# Side-chain swaps in a minibinder against a phosphopantetheinyl transferase domain protein

Target, a 4'-phosphopantetheinyl transferase domain-containing protein from Flavobacteriaceae: MIGNDIVDLKVAAIESNWKRPRFLGKVFSEDEQCRILNSENQSQMVWLLWSMKEAAYKIYVQQNGERFFNPKKLSCELVSKSEGLVTFNGNQYITKSEISDDFINTLAYSEARETTITHHFKIEDNSYKIQSHTAKQKLLKSFSELKKVSIKNLEIKKDKNNVPRLFYKGDEQTDSFSIAHHGFYGGYAISF

Starting minibinder, 63 residues: MTVEEIVKKLIKEGMADEISEKDLYNIVKYIKKKYGGGLTPLQYALEADDDNIFERYMKLIKQ

Structure prediction before any mutation:
């Protein structure tokens, strides 16, 4: 299974106050806080670790249909600048990130060997609804091409646990996917 | 999830210790309306006590 998260670092710098009292202690373990505070670019490290938690969380929700709100339950370890592990409840998720001055794009995987299609892109409009619609339409187009079917026969619907699933002519598909957007960036990931 | 369910979960998991339940309810309602309910549970925990969100909420209640 696959999950993703994307962070617009310029928008995050304006709209998020991660330096506020108790933020680091609320979101991050002591080890993760030490990693952040010892980094040359503390803001980038905050959003990298956050994106790892979000990407892995999306796999957890797909696997279990259950939701928790405490980000500290997801333990992050970095293997390199761009690769890491997220652990929760005996589950382990591999992460791979693309880091630039403008964005962080993080993918999470439940298995080391997955066949995947991944895409991230700039979005003209900072409107949440337009961002969400754009990312969803690009995902459906990618599924239409992958499955060699008309996009009109594809639909994303929530299952009984409110988890987004792909449907083809009303039949639930087993493909794993994730959509993320923030600021002027969007992305999706498919595992098949 | 309803606003009430989100608020109860945030309080239960210790994600909203420095805000009253009443103010948390109004902020979660504002966030859910602003983002069309598209946020993850982790994003609600992140946003619920952000000073920037609180300032925007305070401006709204003064209108």
């Amino acid at each position: 299974m696959i999950g993703n998260d994307i962070v617009d670092l310029k928008v995050a710098a304006i709209e998020s106050n991660w330096k506020r009292p108790r933020f680091l202690g609320k979101v991050f373990s002591e080890d993760e806080q030490c990693r952040i505070l010892n980094s040359e670019n503390q803001s980038q490290m905050v959003w990298l670790l956050w994106s790892m938690k979000e990407a892995a969380y999306k796999i957890y929700v797909q696997q279990n249909g259950e939701r928790f709100f405490n980000p500290k339950k997801l333990s992050c370890e970095l293997v390199s600048k761009s690769e890491g592990l997220v652990t929760f409840n005996g589950n382990q998720y591999i992460t791979k990130s693309e880091i630039s001055d403008d964005f962080i794009n993080t993918l999470a995987y439940s298995e080391a060997r997955e066949t995947t299609i991944t895409h991230h892109f700039k979005i003209e409009d900072n409107s949440y609804k337009i961002q969400s619609h754009t990312a969803k339409q690009k995902l459906l187009k990618s599924f239409s091409e992958l499955k060699k079917v008309s996009i009109k026969n594809l639909e994303i619907k929530k299952d009984k646990n409110n988890v987004p699933r792909l449907f083809y002519k009303g039949d639930e598909q087993t493909d794993s996917f994730s959509i993320a957007h923030h600021g002027f960036y969007g992305g999706y990931a498919i595992s098949f | 999830m309803t606003v009430e369910e989100i608020v109860k979960k945030l309080i239960k998991e210790g994600m909203a210790d420095e805000i009253s339940e009443k103010d948390l309810y109004n902020i979660v309602k504002y966030i859910k309306k602003k983002y069309g309910g598209g946020l993850t549970p982790l994003q609600y925990a992140l946003e619920a006590d952000d000073d920037n969100i609180f300032e925007r909420y305070m401006k709204l209640i003064k209108q």

The target's site combined aromatic residues (Phe23, Trp47, Trp50, Tyr57, Phe68, Phe69) with basic ones (Arg20, Arg22, Lys26, Lys73) and the acidic Glu54. The binder met it mainly through helices 1 and 3 and the adjoining loops.

All structures and outcomes here were computed, not measured. Each design was made from and compared with the best so far, called the working design, and swaps were kept only where stated.

## Leu42 to Glu, Leu46 to Gln and Asn52 to Leu

In helix 3, Leu42 lay against target residues including Trp50, Tyr57 and Phe69, and Leu46 against the target's Phe23, Trp47 and Trp50. Asn52, in helix 4, only grazed the site. This design was expected to be a far weaker binder and could not be placed reliably. Polar groups probably suited the aromatic surface poorly, although no swap was isolated.

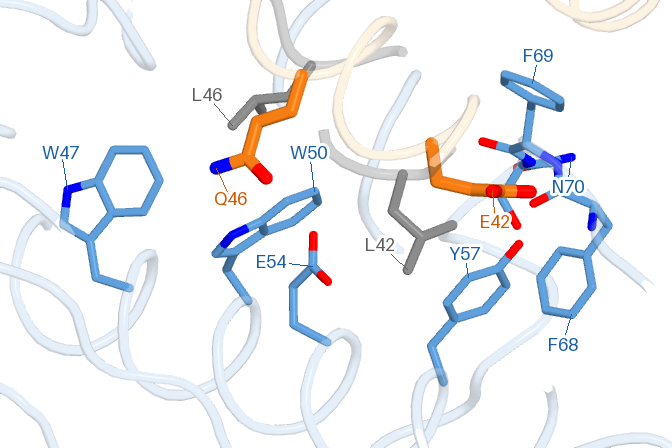
Leu42 to Glu and Leu46 to Gln overlaid on the earlier pose, with old side chains gray, new ones orange and target residues, including Trp47, Trp50 and Tyr57, blue. Here and below, any dashes link polar atoms that lie close in one sampled model; the text follows the consensus of the predictions, so the two can differ.

## Gln43 to Glu

Gln43, in helix 3, rested against the target's Glu54. With glutamate there, predicted binding was about the same. The contact persisted despite the like charges, suggesting some tolerance at this position.

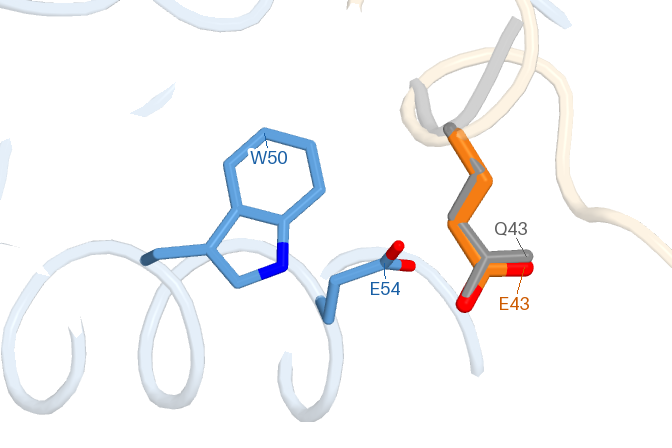
Gln43 to Glu beside target Trp50 and Glu54.

## Asp51 to Leu

Asp51, in the loop after helix 3, touched the target's Arg20. The design was expected to be neither a stronger nor a weaker binder. Leucine only brushed that arginine, so neither side chain seemed to contribute much in this setting.

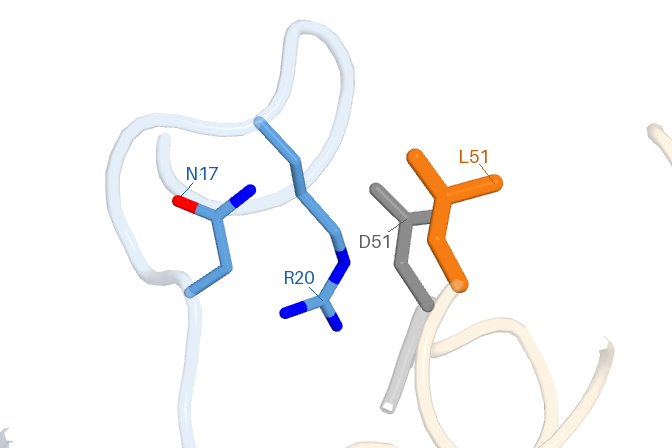
Asp51 to Leu near target Asn17 and Arg20.

## Pro41 to Ile

Pro41 began helix 3, nestled against the target's Tyr57, Arg67 and Phe69. Isoleucine was expected to make a much weaker binder, and no dependable pose emerged. Proline's compact ring may have both started the helix and fitted a space too tight for a branched side chain.

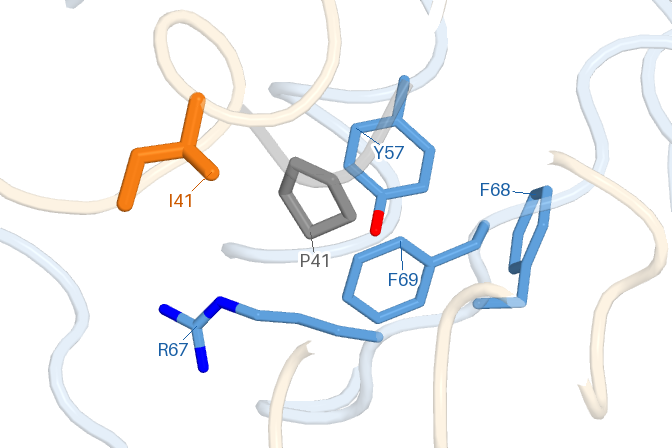
Pro41 to Ile overlaid on the earlier pose, with target Tyr57, Arg67 and Phe69.

## Glu13 to His

Glu13, in helix 1, touched the target's Phe68, hydrogen-bonded to its backbone at Phe69 and Asn70, and formed a salt bridge with its Lys73. A far weaker binder was predicted, with its placement uncertain. Histidine, largely neutral, presumably could not replace a carboxylate serving several partners at once.

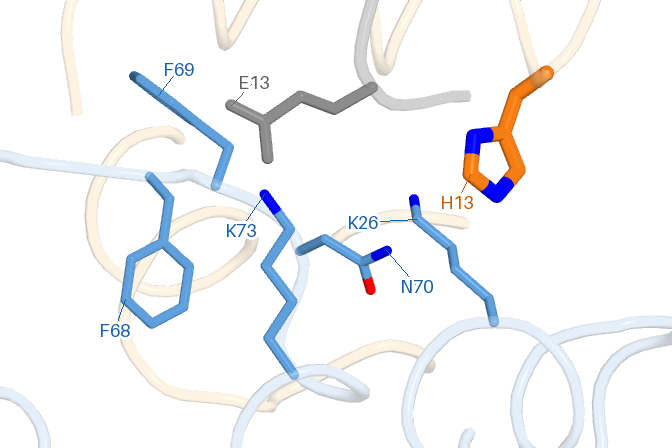
Glu13 to His overlaid on the earlier pose, with target Phe69, Asn70 and Lys73.

## Glu13 to Asp

This swap shortened the same glutamate while preserving its charge. The design was expected to be a weaker binder. Aspartate still bonded to the target's Phe69 backbone but lost Phe68, Asn70 and Lys73, suggesting that reach mattered as well as charge.

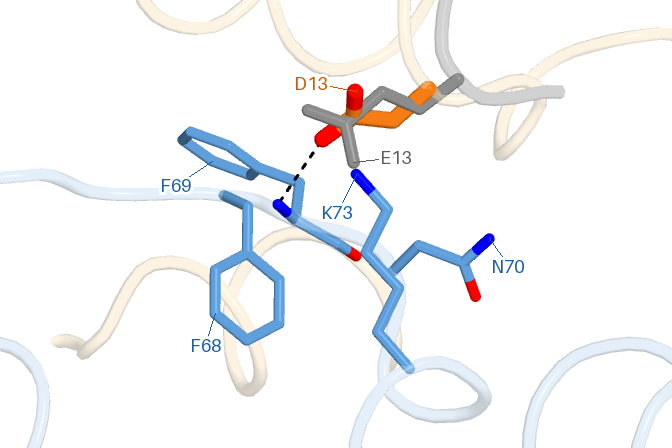
Glu13 to Asp beside target Phe68, Phe69, Asn70 and Lys73.

## Thr40 to Tyr

Thr40, just before helix 3, hydrogen-bonded to the target's Glu54. The tyrosine design was expected to be a far weaker binder and had no trustworthy pose. The large ring probably could not put its hydroxyl where threonine's had been.

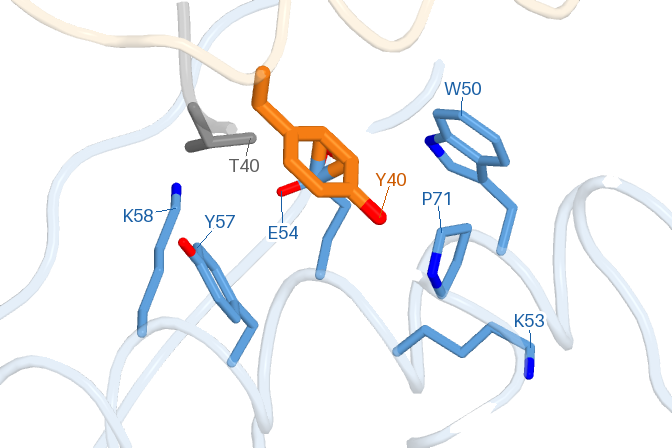
Thr40 to Tyr near target Lys53, Glu54 and Tyr57.

## Asp49 to Val

Asp49, in helix 3, formed salt bridges with the target's Arg20 and Lys26. Valine was expected to give a stronger binder, and this became the working design. Val49 gave up both bridges but lay against the target's Phe23 and Lys26. That lysine now paired with the binder's Asp17 and bonded to the binder's backbone at Gly14 instead of Met15. The likely gain was added nonpolar contact while the lysine's charge remained satisfied.

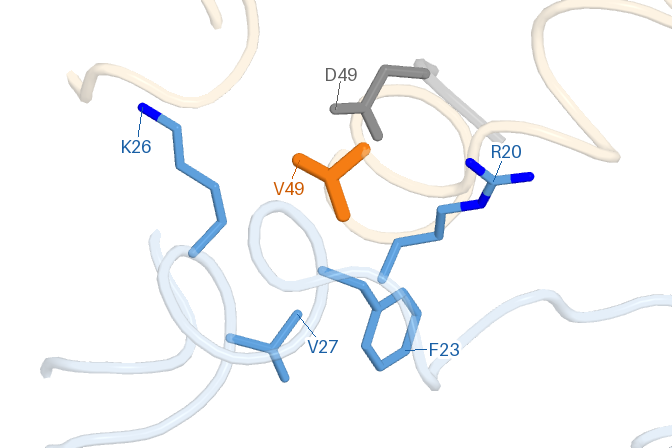
Asp49 to Val beside target Arg20, Phe23 and Lys26.

## Lys9 to Leu, Tyr35 to Ile and Asp50 to Gln

Lys9, in helix 1, touched target Phe69, and Tyr35, in helix 2, touched target Tyr128. Asp50, ending helix 3, now hydrogen-bonded to the target's Ser16 and Asn17 backbone. Together the swaps were expected to yield a much weaker binder, with no reliable placement. Disturbing Asp50's bonds was one plausible cause among the three changes.

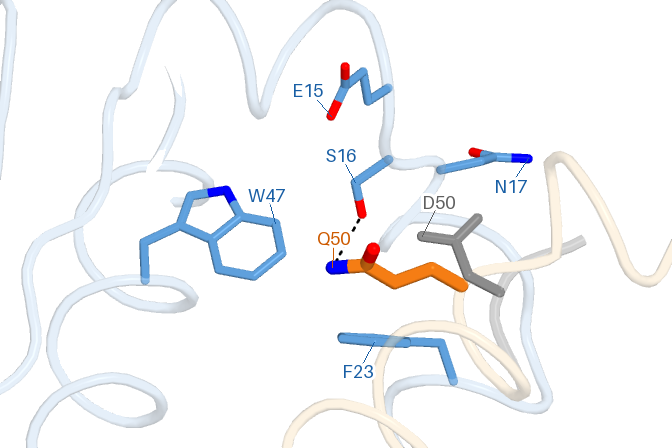
Asp50 to Gln near target Ser16, Asn17 and Phe23.

## Tyr35 to Trp, Leu46 to Asn and Asn52 to Phe

Tyr35 met target Tyr128, Leu46 sat among the target's aromatic rings, and Asn52 touched target Asn17. The prediction was a far weaker binder whose pose was unresolved. Polar asparagine may have fitted poorly among the rings, though either added aromatic residue could also have interfered.

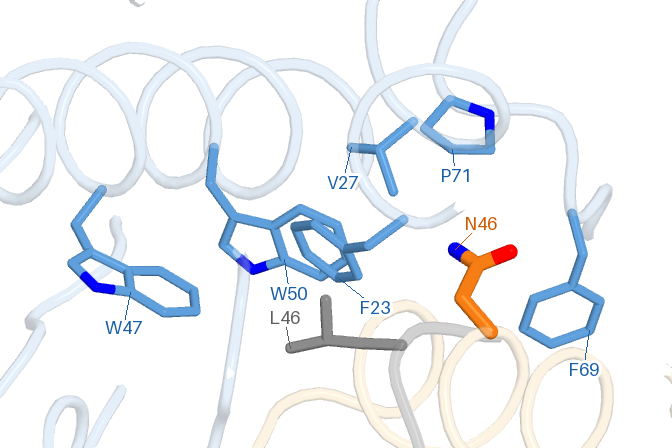
Leu46 to Asn among target Phe23, Trp47 and Trp50.

## Asp51 to Leu alongside Val49

In the working design, Asp51 now formed salt bridges with the target's Arg20 and Arg22. This time the leucine design was expected to be a stronger binder, and the swap was kept. Leu51 lay against target Arg20, which also gained a salt bridge to the binder's Glu18 and a hydrogen bond to its Val49 backbone. Since the same swap had been neutral earlier, Val49 had apparently changed how this loop met the arginine.

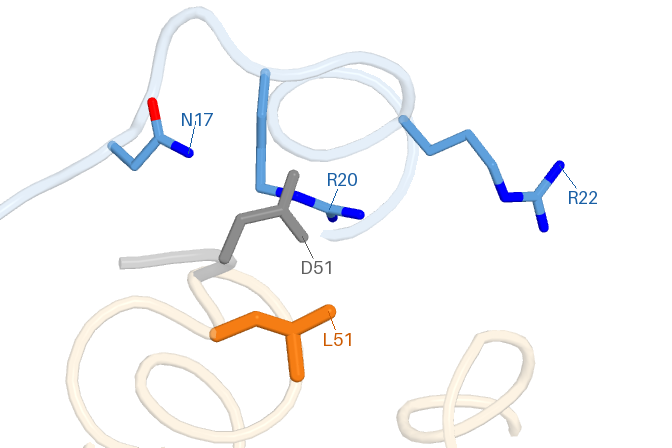
Asp51 to Leu near target Asn17, Arg20 and Arg22.

## Lys9 to Met, Val49 to Trp and Asp50 to Asn

Lys9 touched target Phe69, Val49 met target Phe23 and Lys26, and Asp50 bonded to target Ser16 and Asn17. A much weaker binder was expected. Met9 retained its contact. Trp49 reached target Arg22 but lost the backbone bond to target Arg20, while Asn50 held only target Ser16. Excess bulk at 49 or the missing carboxylate at 50 could have been responsible.

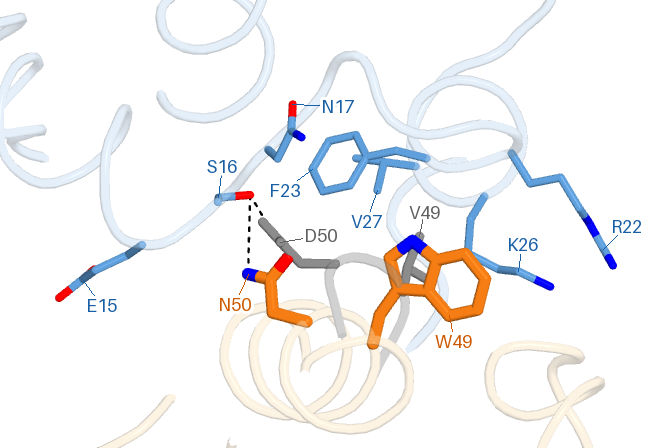
Asp50 to Asn and Val49 to Trp with target Ser16, Asn17, Arg22, Phe23 and Lys26.

## Leu46 to Gly

This swap removed the side chain facing the target's Phe23, Trp47 and Trp50. The design was expected to be a weaker binder. Glycine scarcely reached the rings, probably leaving a hydrophobic gap and perhaps loosening helix 3.

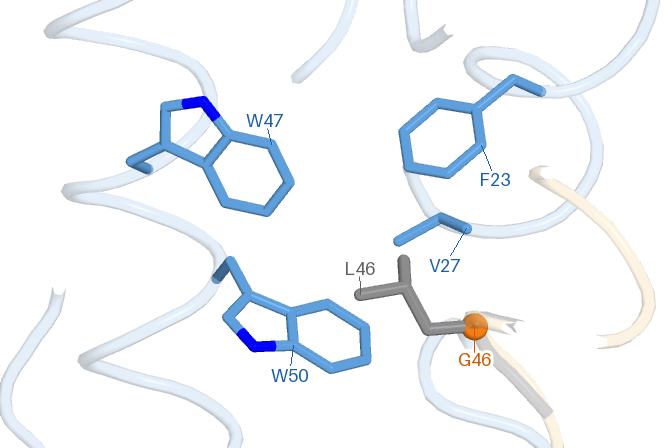
Leu46 to Gly among target Phe23, Trp47 and Trp50.

## Asp50 to Leu

Besides bonding to the target's Ser16 and Asn17, Asp50 touched its Phe23. Leucine was expected to make a far weaker binder, and the complex could not be modelled with confidence. Its side chain cannot form hydrogen bonds, which suggested that those bonds were central to Asp50's role.

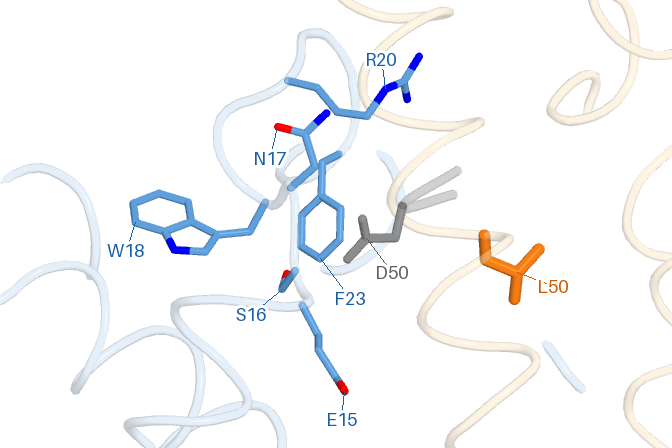
Asp50 to Leu overlaid on the earlier pose, with target Ser16, Asn17 and Phe23.

## Lys9 to Gly, Ile31 to Leu and Asn52 to Leu

Lys9 leaned on target Phe69, Ile31 in helix 2 had no consistent target contact, and Asn52 bonded to the backbone of target Glu15. The design was expected to be a stronger binder, and all three swaps were carried forward. Leu52 settled against target Glu15 and Ser16, and the binder's Arg56 gained a bond to the backbone of target Ile14. Gly9 hardly reached target Phe69, and the binder's Tyr44 lost touch with it. Better seating of helix 4 may have helped, but no single swap could be credited.

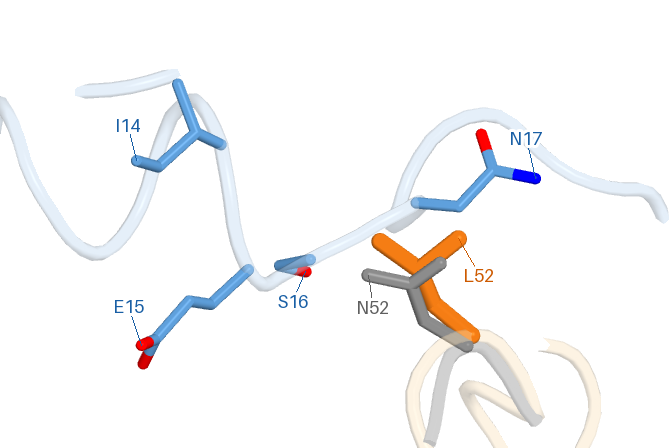
Asn52 to Leu beside target Ile14, Glu15 and Ser16.

## Thr40 to Trp, Asp50 to Pro and Arg56 to Pro

All three residues made hydrogen bonds: Thr40 to target Glu54, Asp50 to target Ser16 and Asn17, and Arg56 to target Ile14. A far weaker binder was predicted. The pose shifted and those bonds vanished, leaving Trp40 against target Tyr57, Lys58 and Val61, Pro50 against target Phe23, and Pro56 without a steady partner. The prolines may also have distorted their helices.

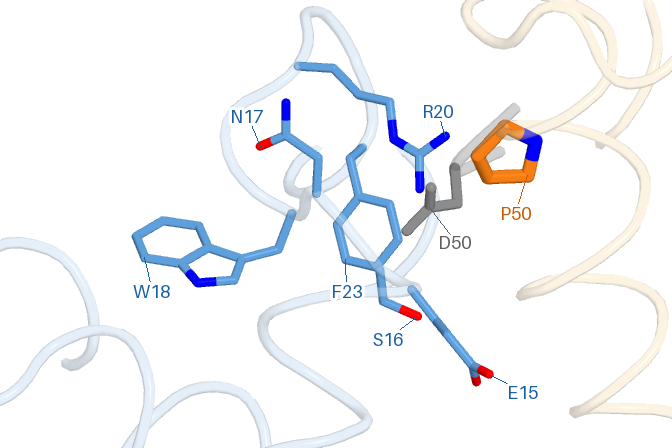
Asp50 to Pro near target Ser16, Asn17 and Phe23.

## Glu13 to Met, Tyr35 to Trp and Arg56 to Trp

Glu13 bonded to target Phe69, Asn70 and Lys73, Tyr35 touched target Tyr128, and Arg56 bonded to target Ile14. This design was expected to be a much weaker binder and lacked a credible pose. Losing the carboxylate was a likely contributor, given the single swaps at 13, though the tryptophans' effects were not separated.

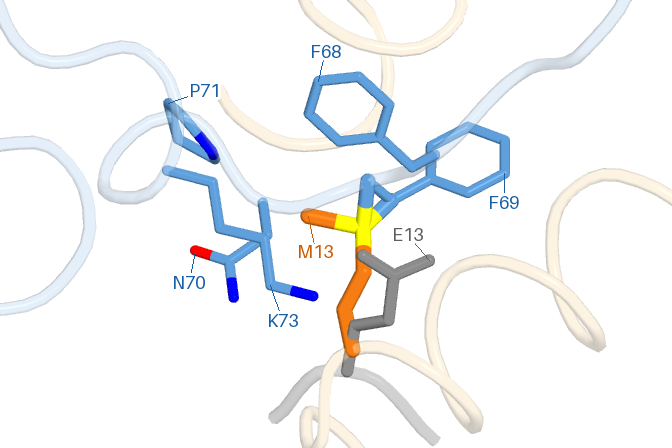
Glu13 to Met near target Phe69, Asn70 and Lys73.

## The overall best design

The best design carried Lys9 to Gly, Ile31 to Leu, Asp49 to Val, Asp51 to Leu and Asn52 to Leu. It was expected to be a far stronger binder than the start, and its interface was modelled with confidence.

Its sequence: MTVEEIVKGLIKEGMADEISEKDLYNIVKYLKKKYGGGLTPLQYALEAVDLLIFERYMKLIKQ

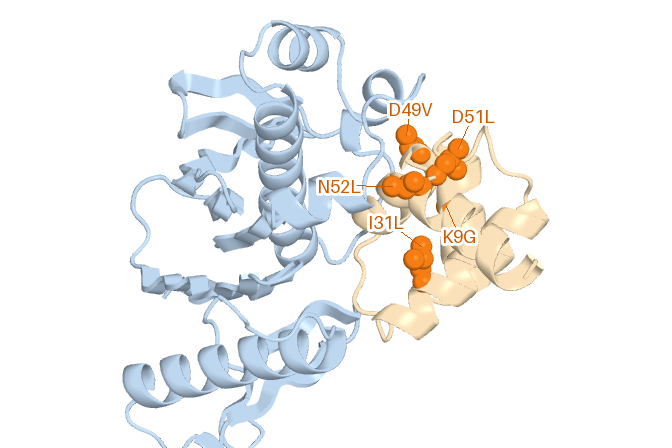
The final complex, with the target pale blue, the binder pale orange and side chains that differ from the start as orange spheres.

## What this target wants from a binder

The predictions favored a nonpolar face on helix 3, with Pro41, Leu42, Leu46 and Val49 covering the target's aromatic surface. Around it they favored closely fitted polar side chains: a full-length glutamate at 13 for the target's Lys73 and nearby backbone, a small threonine at 40 for its Glu54, and aspartate at 50 for its Ser16 and Asn17. Leucine helped at 51 once Val49 was present, and was favored at 52 as part of a combined change.

They disfavored shortening or neutralizing Glu13, adding bulk at 40 or 41, stripping Leu46 of its side chain and replacing Asp50. Designs with polar residues at 42 or 46 also fared poorly, though always alongside other swaps. Salt bridges alone were a poor guide: the acids at 49 and 51 were better replaced by aliphatic residues, whereas those at 13 and 50, whose side chains bonded to the target's backbone, were best retained.